Interviewer: A histidine, able to both stack and hydrogen-bond, stands out on the mostly helical site of our target, a putative bacterial pterin-4-alpha-carbinolamine dehydratase. The binder is a nanobody, numbered sequentially rather than by an antibody scheme.

The target is: MTIQPASDQHLQAFLNSHPHWTVHNQKLHGQWVFENFVQAFAFMTAVALTAEAANHHPDWSNQYQRVTIDLTTHEAGGITQRDFELAEQIDRIVDHFQQGK

The starting nanobody is: QVQLQESGGGLEQPGGSLRLSCATSGVMFNAFIIGWYRQAPGKQRELVATFVGGVITYYADFVEGRFTISRDNAKNTVYLQMNGLRPEDTAVYYCHAFVLRRGTPYIDEYWGQGTQVTVSS

Predicted starting complex, target first:
């Protein structure tokens, strides 16, 4: 089964309900600043394990306490439900460390 | 069925020590995140200490080196050793875990019922 890019309507609905994510260079884009490098790396470790379980991996970078994540589905040529699902779990992991309010 | 059960809370003097235990059942020892939150009256729950991936340990800044998280694989138990207790450490302490499901991105979240820690002022 070939996964298809999300419709513009589905993408917009996702962005409306997930305010930490934007579209940047045709990918889901998120950036977080953590308390220190250990917290940033712990966050990345949790995301790495989640991504591996999903067999769907981010494009990402880390500079000290800052983590940048971009999500896309290369074989579909765009953002898909796989990206939305991973983004949702990343939000929960962020909340764990940042104790969201 | 996955369950977390905390114990070891109680009343202590400032500067005293307590050791909290979180007994796990089911698949909890394979949790990719497991650790401790606390909630004081009228406040939000806040992360105290956590294991990530079985190898990374994170402590909140307010811990200031006073608490140590550890685990005993044979007993399926996670501990929080609390030293140098202060009145502001008074809270209900909760065990918390995230568990991965194979072949999916979905995370299951579990909480214990909590154990009270009271440090006299």
């Amino acid at each position: 089964m070939t996964i298809q890019p999300a419709s513009d309507q589905h993408l917009q609905a996702f962005l409306n309900s997930h305010p930490h994510w934007t579209v940047h260079n045709q990918k889901l884009h998120g950036q977080w600043v953590f308390e220190n490098f250990v917290q940033a790396f712990a966050f990345m470790t949790a995301v790495a394990l989640t991504a591996e379980a999903a067999n769907h991996h981010p494009d990402w970078s880390n500079q000290y306490q800052r983590v940048t994540i971009d999500l896309t589905t290369h074989e579909a040529g765009g953002i898909t439900q796989r990206d939305f699902e991973l983004a949702e779990q990343i939000d929960r992991i962020v909340d764990h460390f940042q104790q969201g309010k | 069925q996955v369950q977390l059960q905390e114990s070891g809370g109680g009343l202590e003097q400032p500067g005293g020590s307590l050791r909290l235990s979180c007994a796990t059942s089911g698949v909890m020892f394979n949790a990719f995140i497991i650790g401790w939150y606390r909630q004081a009256p009228g406040k939000q729950r806040e992360l105290v200490a956590t294991f990530v991936g079985g190898v990374i340990t994170y402590y909140a800044d307010f811990v200031e080196g006073r608490f140590t998280i550890s685990r005993d694989n044979a007993k399926n138990t996670v501990y929080l050793q609390m030293n140098g207790l202060r009145p502001e450490d008074t809270a209900v302490y909760y065990c918390h875990a995230f568990v991965l499901r194979r072949g999916t991105p979905y995370i299951d979240e579990y909480w214990g019922q909590g154990t009270q820690v009271t440090v006299s002022s």

Designer: That histidine is target His96, met by the binder's Ile33, Tyr37 and Phe98, among others. Every structure and binding verdict here is a prediction from a modelled interface, not a measurement.

Interviewer: Each step changes the current lead, initially the starting nanobody. True or false: p.Val52Ala, in CDR2, boosts predicted affinity.

Designer: False; predicted affinity goes down. Valine rests against target Thr45, Ala46 and Phe97, and the alanine variant has no reliable pose. A lone methyl group probably underfills that patch.

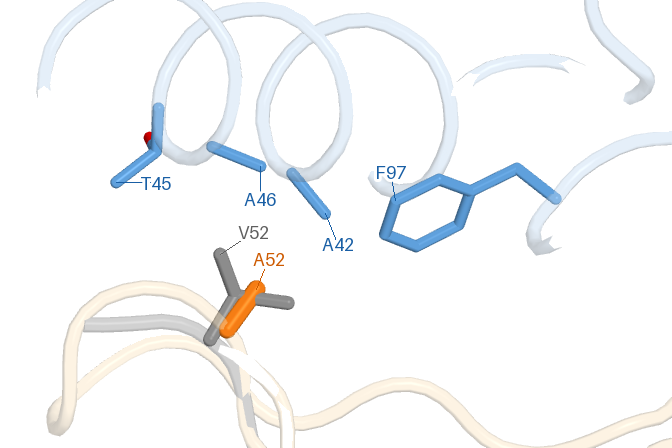
Position 52 in p.Val52Ala, with the old side chain gray, the new one orange, and target Ala42, Thr45, Ala46 and Phe97 blue. Only one of the repeated predictions is pictured each time, with dashes for its possible hydrogen bonds; a bond that most other predictions lack is treated as absent in the text.

Interviewer: Your verdict on p.Gly53Leu, next door: tighter, looser or the same?

Designer: Far looser, by prediction. The glycine only grazes target Leu49, and with leucine the complex becomes uncertain. There may be no room for a side chain, or the loop may need glycine's flexibility.

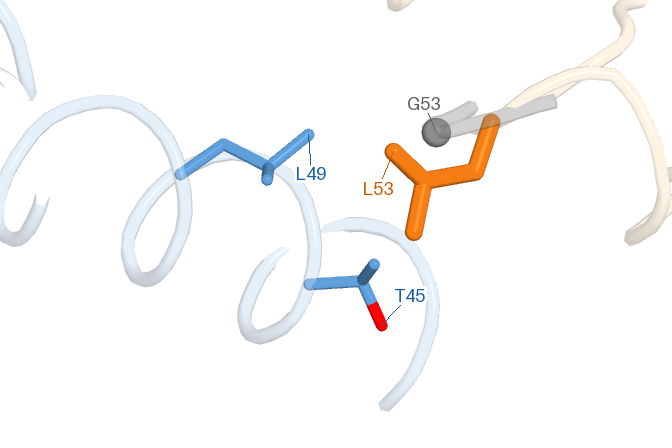
The p.Gly53Leu change beside target Thr45 and Leu49.

Interviewer: Could p.Val52Tyr with p.His96Arg, in the binder's CDR3, weaken the interaction?

Designer: Yes, it likely weakens it greatly, and no dependable pose emerges. In the lead, binder His96 lies against target His96. Arginine adds length and charge there, while tyrosine may crowd valine's patch; either could be responsible.

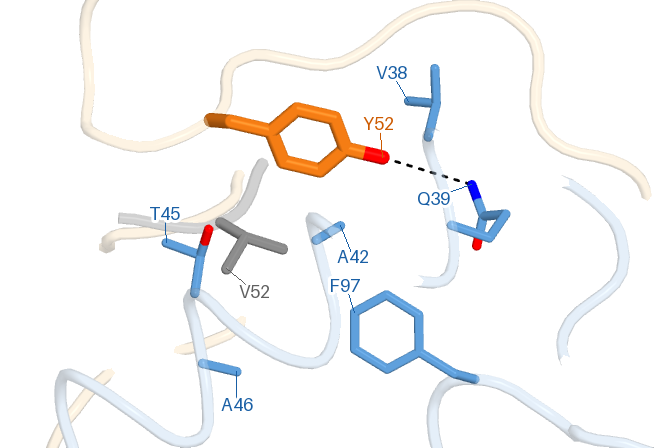
The p.Val52Tyr change near target Thr45, Ala46 and Phe97.

Interviewer: True or false: p.Glu109Met, in CDR3, raises predicted affinity.

Designer: False; it falls sharply in the model, which cannot place the variant with confidence. Glutamate forms a salt bridge with target Arg92. Neutral methionine cannot, which suggests the charge pair matters.

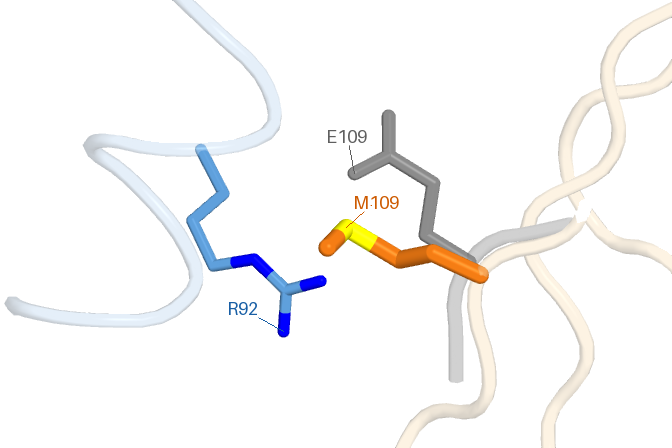
The p.Glu109Met variant laid onto the lead's pose, with target Arg92.

Interviewer: Tighter, looser or the same for p.Gly103Val plus p.Glu109Gly, both in CDR3?

Designer: Much looser, as computed, with no trustworthy pose. Gly103 just brushes target Ala53, and glycine at 109 cannot pair with target Arg92. That fits the salt bridge mattering, though the valine may contribute.

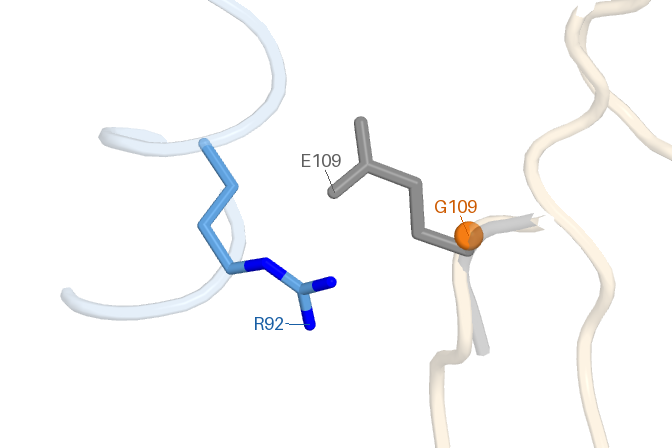
The p.Glu109Gly change near target Arg92, overlaid on the lead's pose.

Interviewer: Might p.Val52Ile and p.Ile56Leu, in CDR2, weaken binding?

Designer: Yes, severely, the prediction says, and the pose is unresolved. Ile56 sits against target Phe41, Ala42 and Thr45, beside Val52's patch. Both replacements stay hydrophobic, so I suspect this helix face is particular about shape.

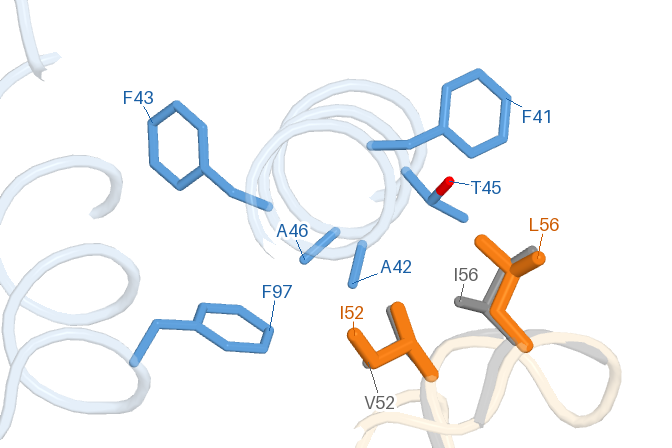
The p.Val52Ile and p.Ile56Leu changes laid onto the lead's pose, near target Phe41, Ala42, Thr45 and Ala46.

Interviewer: True or false: p.Gly103Lys with p.Pro105Phe, in CDR3, improves predicted affinity.

Designer: False; expect a large drop. Pro105 nestles against target Ala54 and Glu85, and the variant has no settled pose. Replacing both a glycine and a proline may reshape the loop.

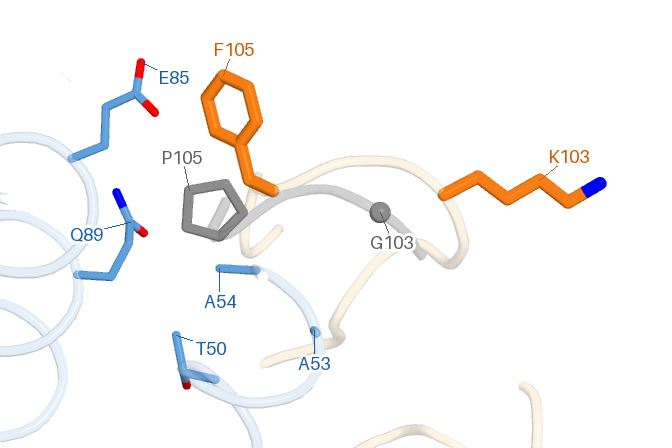
The p.Gly103Lys and p.Pro105Phe changes overlaid on the lead's pose, near target Ala53, Ala54 and Glu85.

Interviewer: What is the verdict on p.Pro105Tyr with neighbouring p.Tyr106His?

Designer: About the same predicted binding. Tyr105 spreads over target Thr50, Ala53, Ala54, Glu85 and Gln89, and takes over Tyr106's hydrogen bond to Glu85. His106 bonds to target Gln89 instead. Binder Phe98 gains target Arg92, while binder Leu100 loses target Ala53. The trades seem to cancel, and the lead stays.

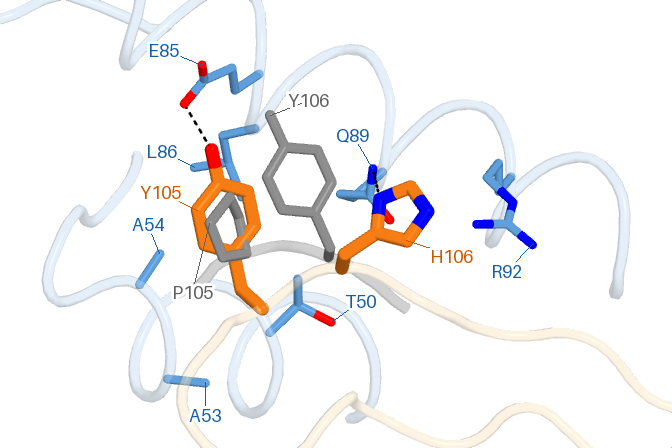
The p.Pro105Tyr and p.Tyr106His changes among target Thr50, Ala54, Glu85 and Gln89.

Interviewer: Could p.Val52Phe plus p.Ile107Glu, in CDR3, weaken the interaction?

Designer: Yes, it is expected to be far weaker, with no convincing pose. Ile107 leans on target Arg92, and its backbone bonds to that arginine and target Gln89. Glutamate gives up a hydrophobic side chain there, and phenylalanine may overfill position 52; I cannot separate the two.

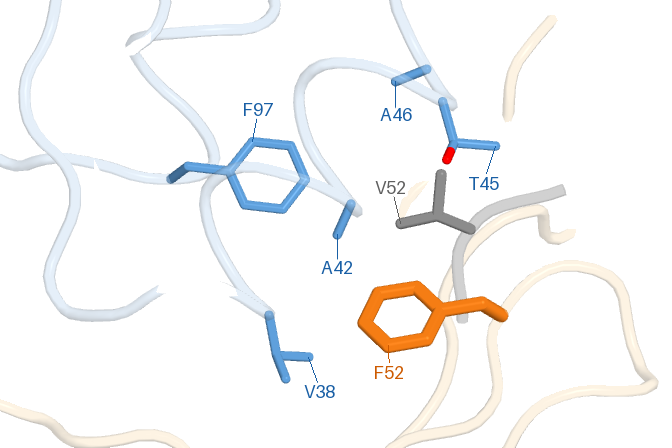
The p.Val52Phe change beside target Ala42, Thr45, Ala46 and Phe97.

Interviewer: True or false: p.Val52Tyr with p.Pro105Leu lifts predicted affinity.

Designer: False; it drops steeply, and the modelled placement is unreliable. Both residues normally touch target helices. Position 105 tolerates tyrosine in one pairing, whereas every variant at 52 fares worse, so I suspect 52 without proof.

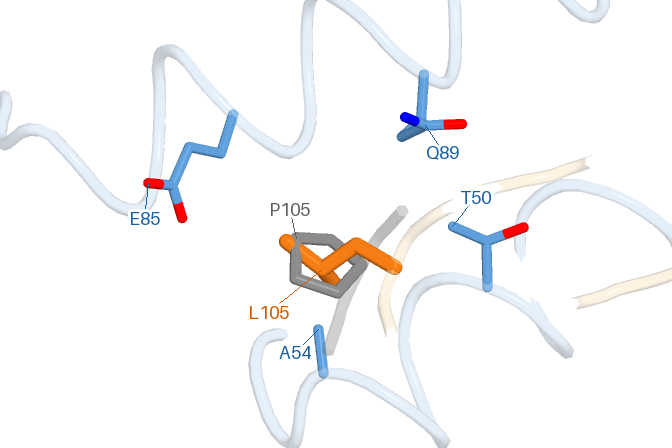
The p.Pro105Leu change near target Thr50, Ala54, Glu85 and Gln89.

Interviewer: Tighter, looser or the same for p.Tyr58Ala in CDR2 with p.Tyr106Phe in CDR3?

Designer: Tighter in the model, and this becomes the current lead. Tyr58's hydrogen bonds to target Glu35 and Gln39 go, as does its contact with target Phe97; alanine tucks against target Val38 and Gln39. Phe106 still touches target Glu85, without the hydrogen bond.

Binder Tyr59 now makes backbone bonds to target Asn36 and Gln39. Binder Thr50 bonds to target His96, which binder Leu47 leaves. Removing the ring may let CDR2 settle closer, although neither change is tested alone.

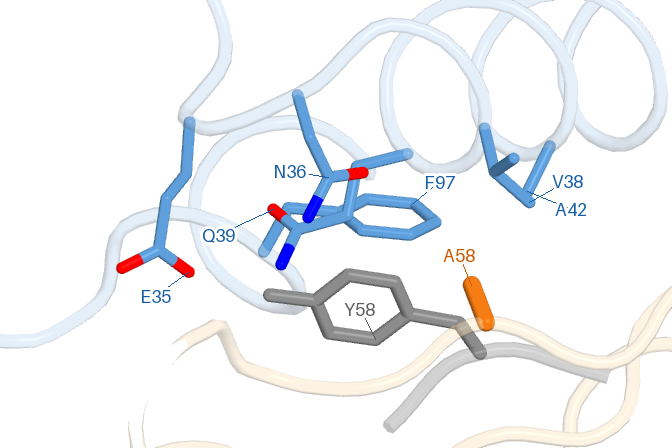
The p.Tyr58Ala change with target Glu35, Asn36, Val38, Gln39 and Phe97.

Interviewer: Could p.Thr104Val with p.Pro105Tyr, in CDR3, weaken this lead's binding?

Designer: Yes, probably by a lot, and the pose becomes doubtful. Thr104 makes a backbone-to-backbone bond with target Ala53, and Pro105 here touches target Ala54, Glu85, Leu86 and Gln89. Tyr105 is tolerated alongside His106 in the earlier lead, so the valine or the different surroundings may upset the loop.

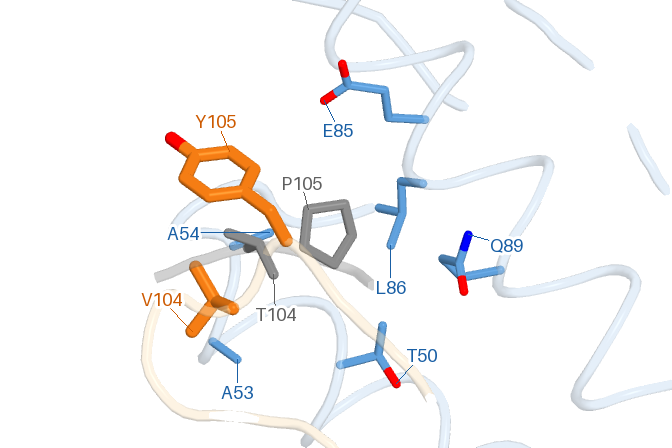
The p.Thr104Val and p.Pro105Tyr changes laid onto the lead's pose, near target Ala53, Ala54, Glu85 and Gln89.

Interviewer: True or false: p.Thr57Val, in CDR2, boosts predicted affinity.

Designer: False; the computed affinity declines. Either residue only skims target Val38, and the variant even gains contact between the binder's His96 and the target's. The contacts don't explain the loss.

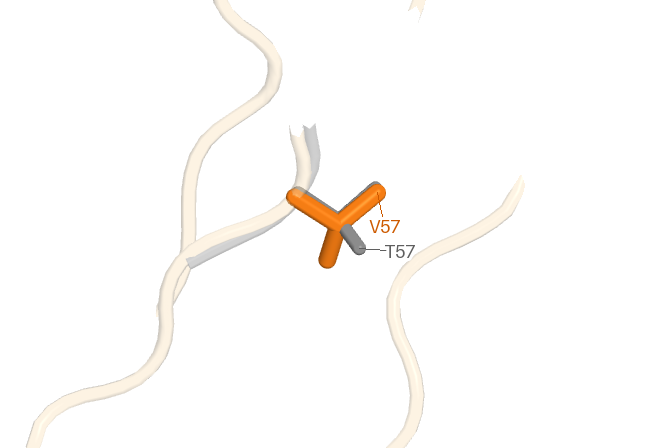
The p.Thr57Val change, with no target residue close enough to draw.

Interviewer: Your verdict on p.Met28Thr in CDR1 with p.Tyr59Phe in CDR2?

Designer: Tighter, as predicted, so both carry forward. Position 28 has no lasting target contact either way, and Phe59 keeps the backbone bonds to target Asn36 and Gln39. Binder Val52 loses a contact with target Ala42. Nothing there accounts for the gain.

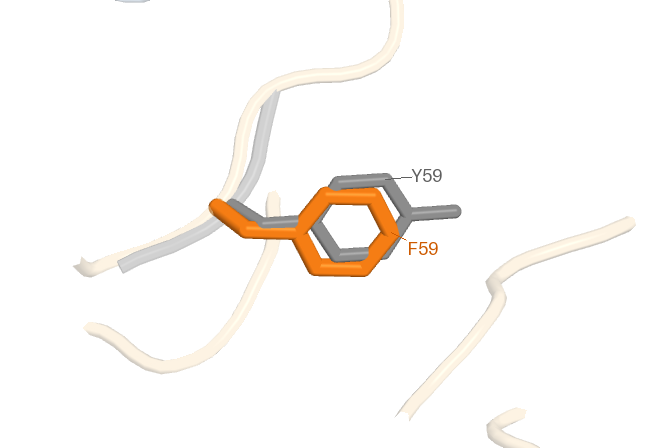
The p.Tyr59Phe change, with no target residue near enough to show.

Interviewer: Might p.Phe59Asp with p.Asp108Gln, in CDR3, weaken the interaction?

Designer: Yes, it likely does. Asp59 retains the backbone bonds, while Gln108 loses aspartate's faint contact with target Arg92. Removing a negative charge near that arginine might cost something, as might losing the ring at 59.

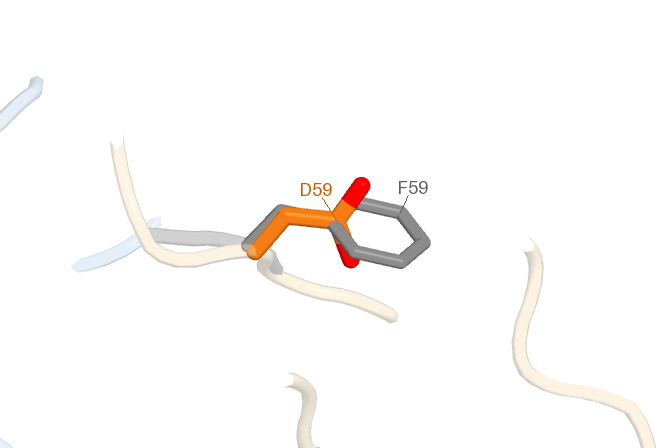
The p.Phe59Asp change, with no target residue within drawing range.

Interviewer: True or false: p.Phe98Met, in CDR3, raises predicted affinity.

Designer: True; predicted affinity goes up, giving a new lead. Methionine keeps phenylalanine's contacts with target Arg92 and His96 and also reaches target Ile93. Binder Phe32 now meets that isoleucine too, and binder Glu109 nestles against target Arg92. A flexible chain seems to fit this spot better than a rigid ring.

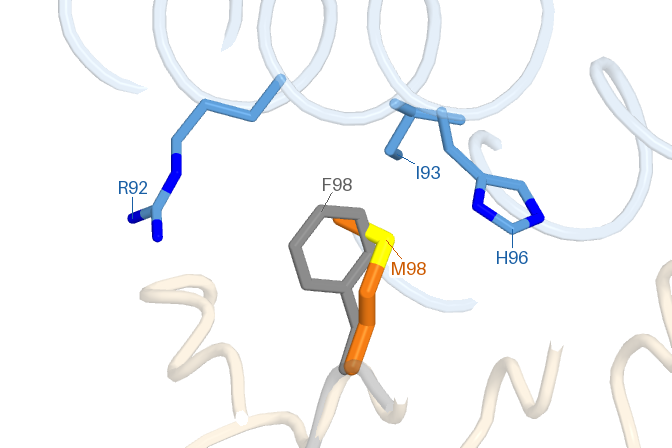
The p.Phe98Met change against target Arg92, Ile93 and His96.

Interviewer: Tighter, looser or the same for p.Phe32Ile in CDR1 with p.Thr57Ile in CDR2?

Designer: Much the same in the model, so the lead stands. Ile32 keeps target Leu49 but loses Ala46 and Ile93, and position 57 still only skims target Val38. Binder Leu100 loses target Leu49, while binder Val52 regains target Ala42 and the two His96 residues touch, perhaps compensating.

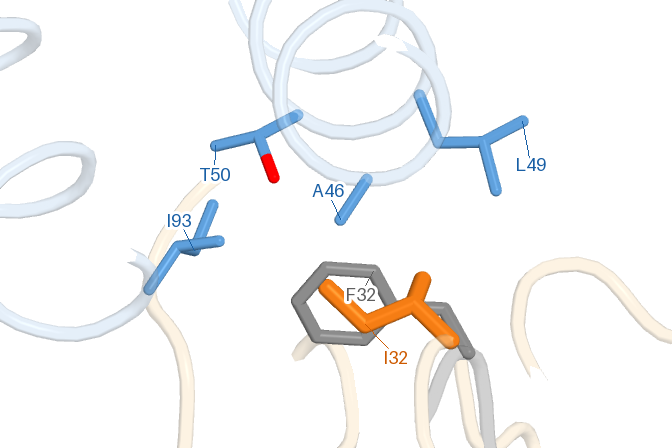
The p.Phe32Ile change near target Ala46, Leu49, Thr50 and Ile93.

Interviewer: Which design comes out best overall?

Designer: The one carrying p.Met28Thr, p.Tyr58Ala, p.Tyr59Phe, p.Phe98Met and p.Tyr106Phe. It is predicted to bind far better than the start, with a confidently modelled interface.

Its sequence is: QVQLQESGGGLEQPGGSLRLSCATSGVTFNAFIIGWYRQAPGKQRELVATFVGGVITAFADFVEGRFTISRDNAKNTVYLQMNGLRPEDTAVYYCHAMVLRRGTPFIDEYWGQGTQVTVSS

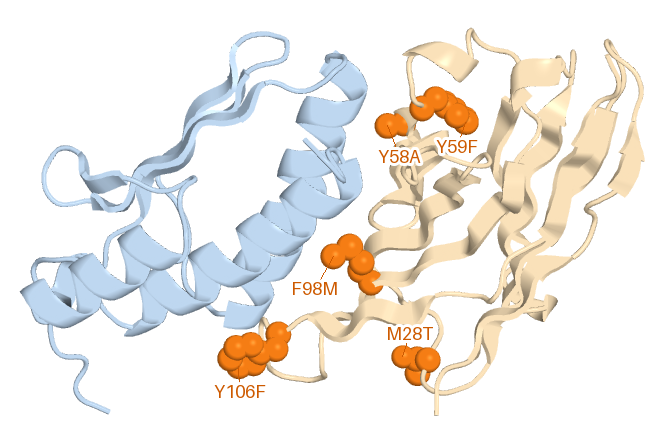
The final complex, with the target pale blue, the binder pale orange and side chains that differ from the start as orange spheres.

Interviewer: So what does this target want from a binder?

Designer: The predictions favor compact hydrophobic residues, Val52 and Ile56, against the target helix running through Phe41 to Ala46, with glycine at binder 53. Around target His96, they favor hydrogen bonds from binder Tyr37 and Thr50, and a flexible methionine at 98 that also reaches target Ile93. Target Arg92 is best met by an acid at binder 109, alongside the side chain and backbone of binder Ile107.

The best design also has a small residue at 58, with the backbone of 59 bonding to target Asn36 and Gln39, though that alanine arrives paired with Phe106. The predictions argue against shrinking Val52, putting bulk at 53, removing the charge at 109 or swapping Thr57 for valine. Enlarging Val52 or replacing Gly103 looks risky too, but that evidence comes only from paired changes.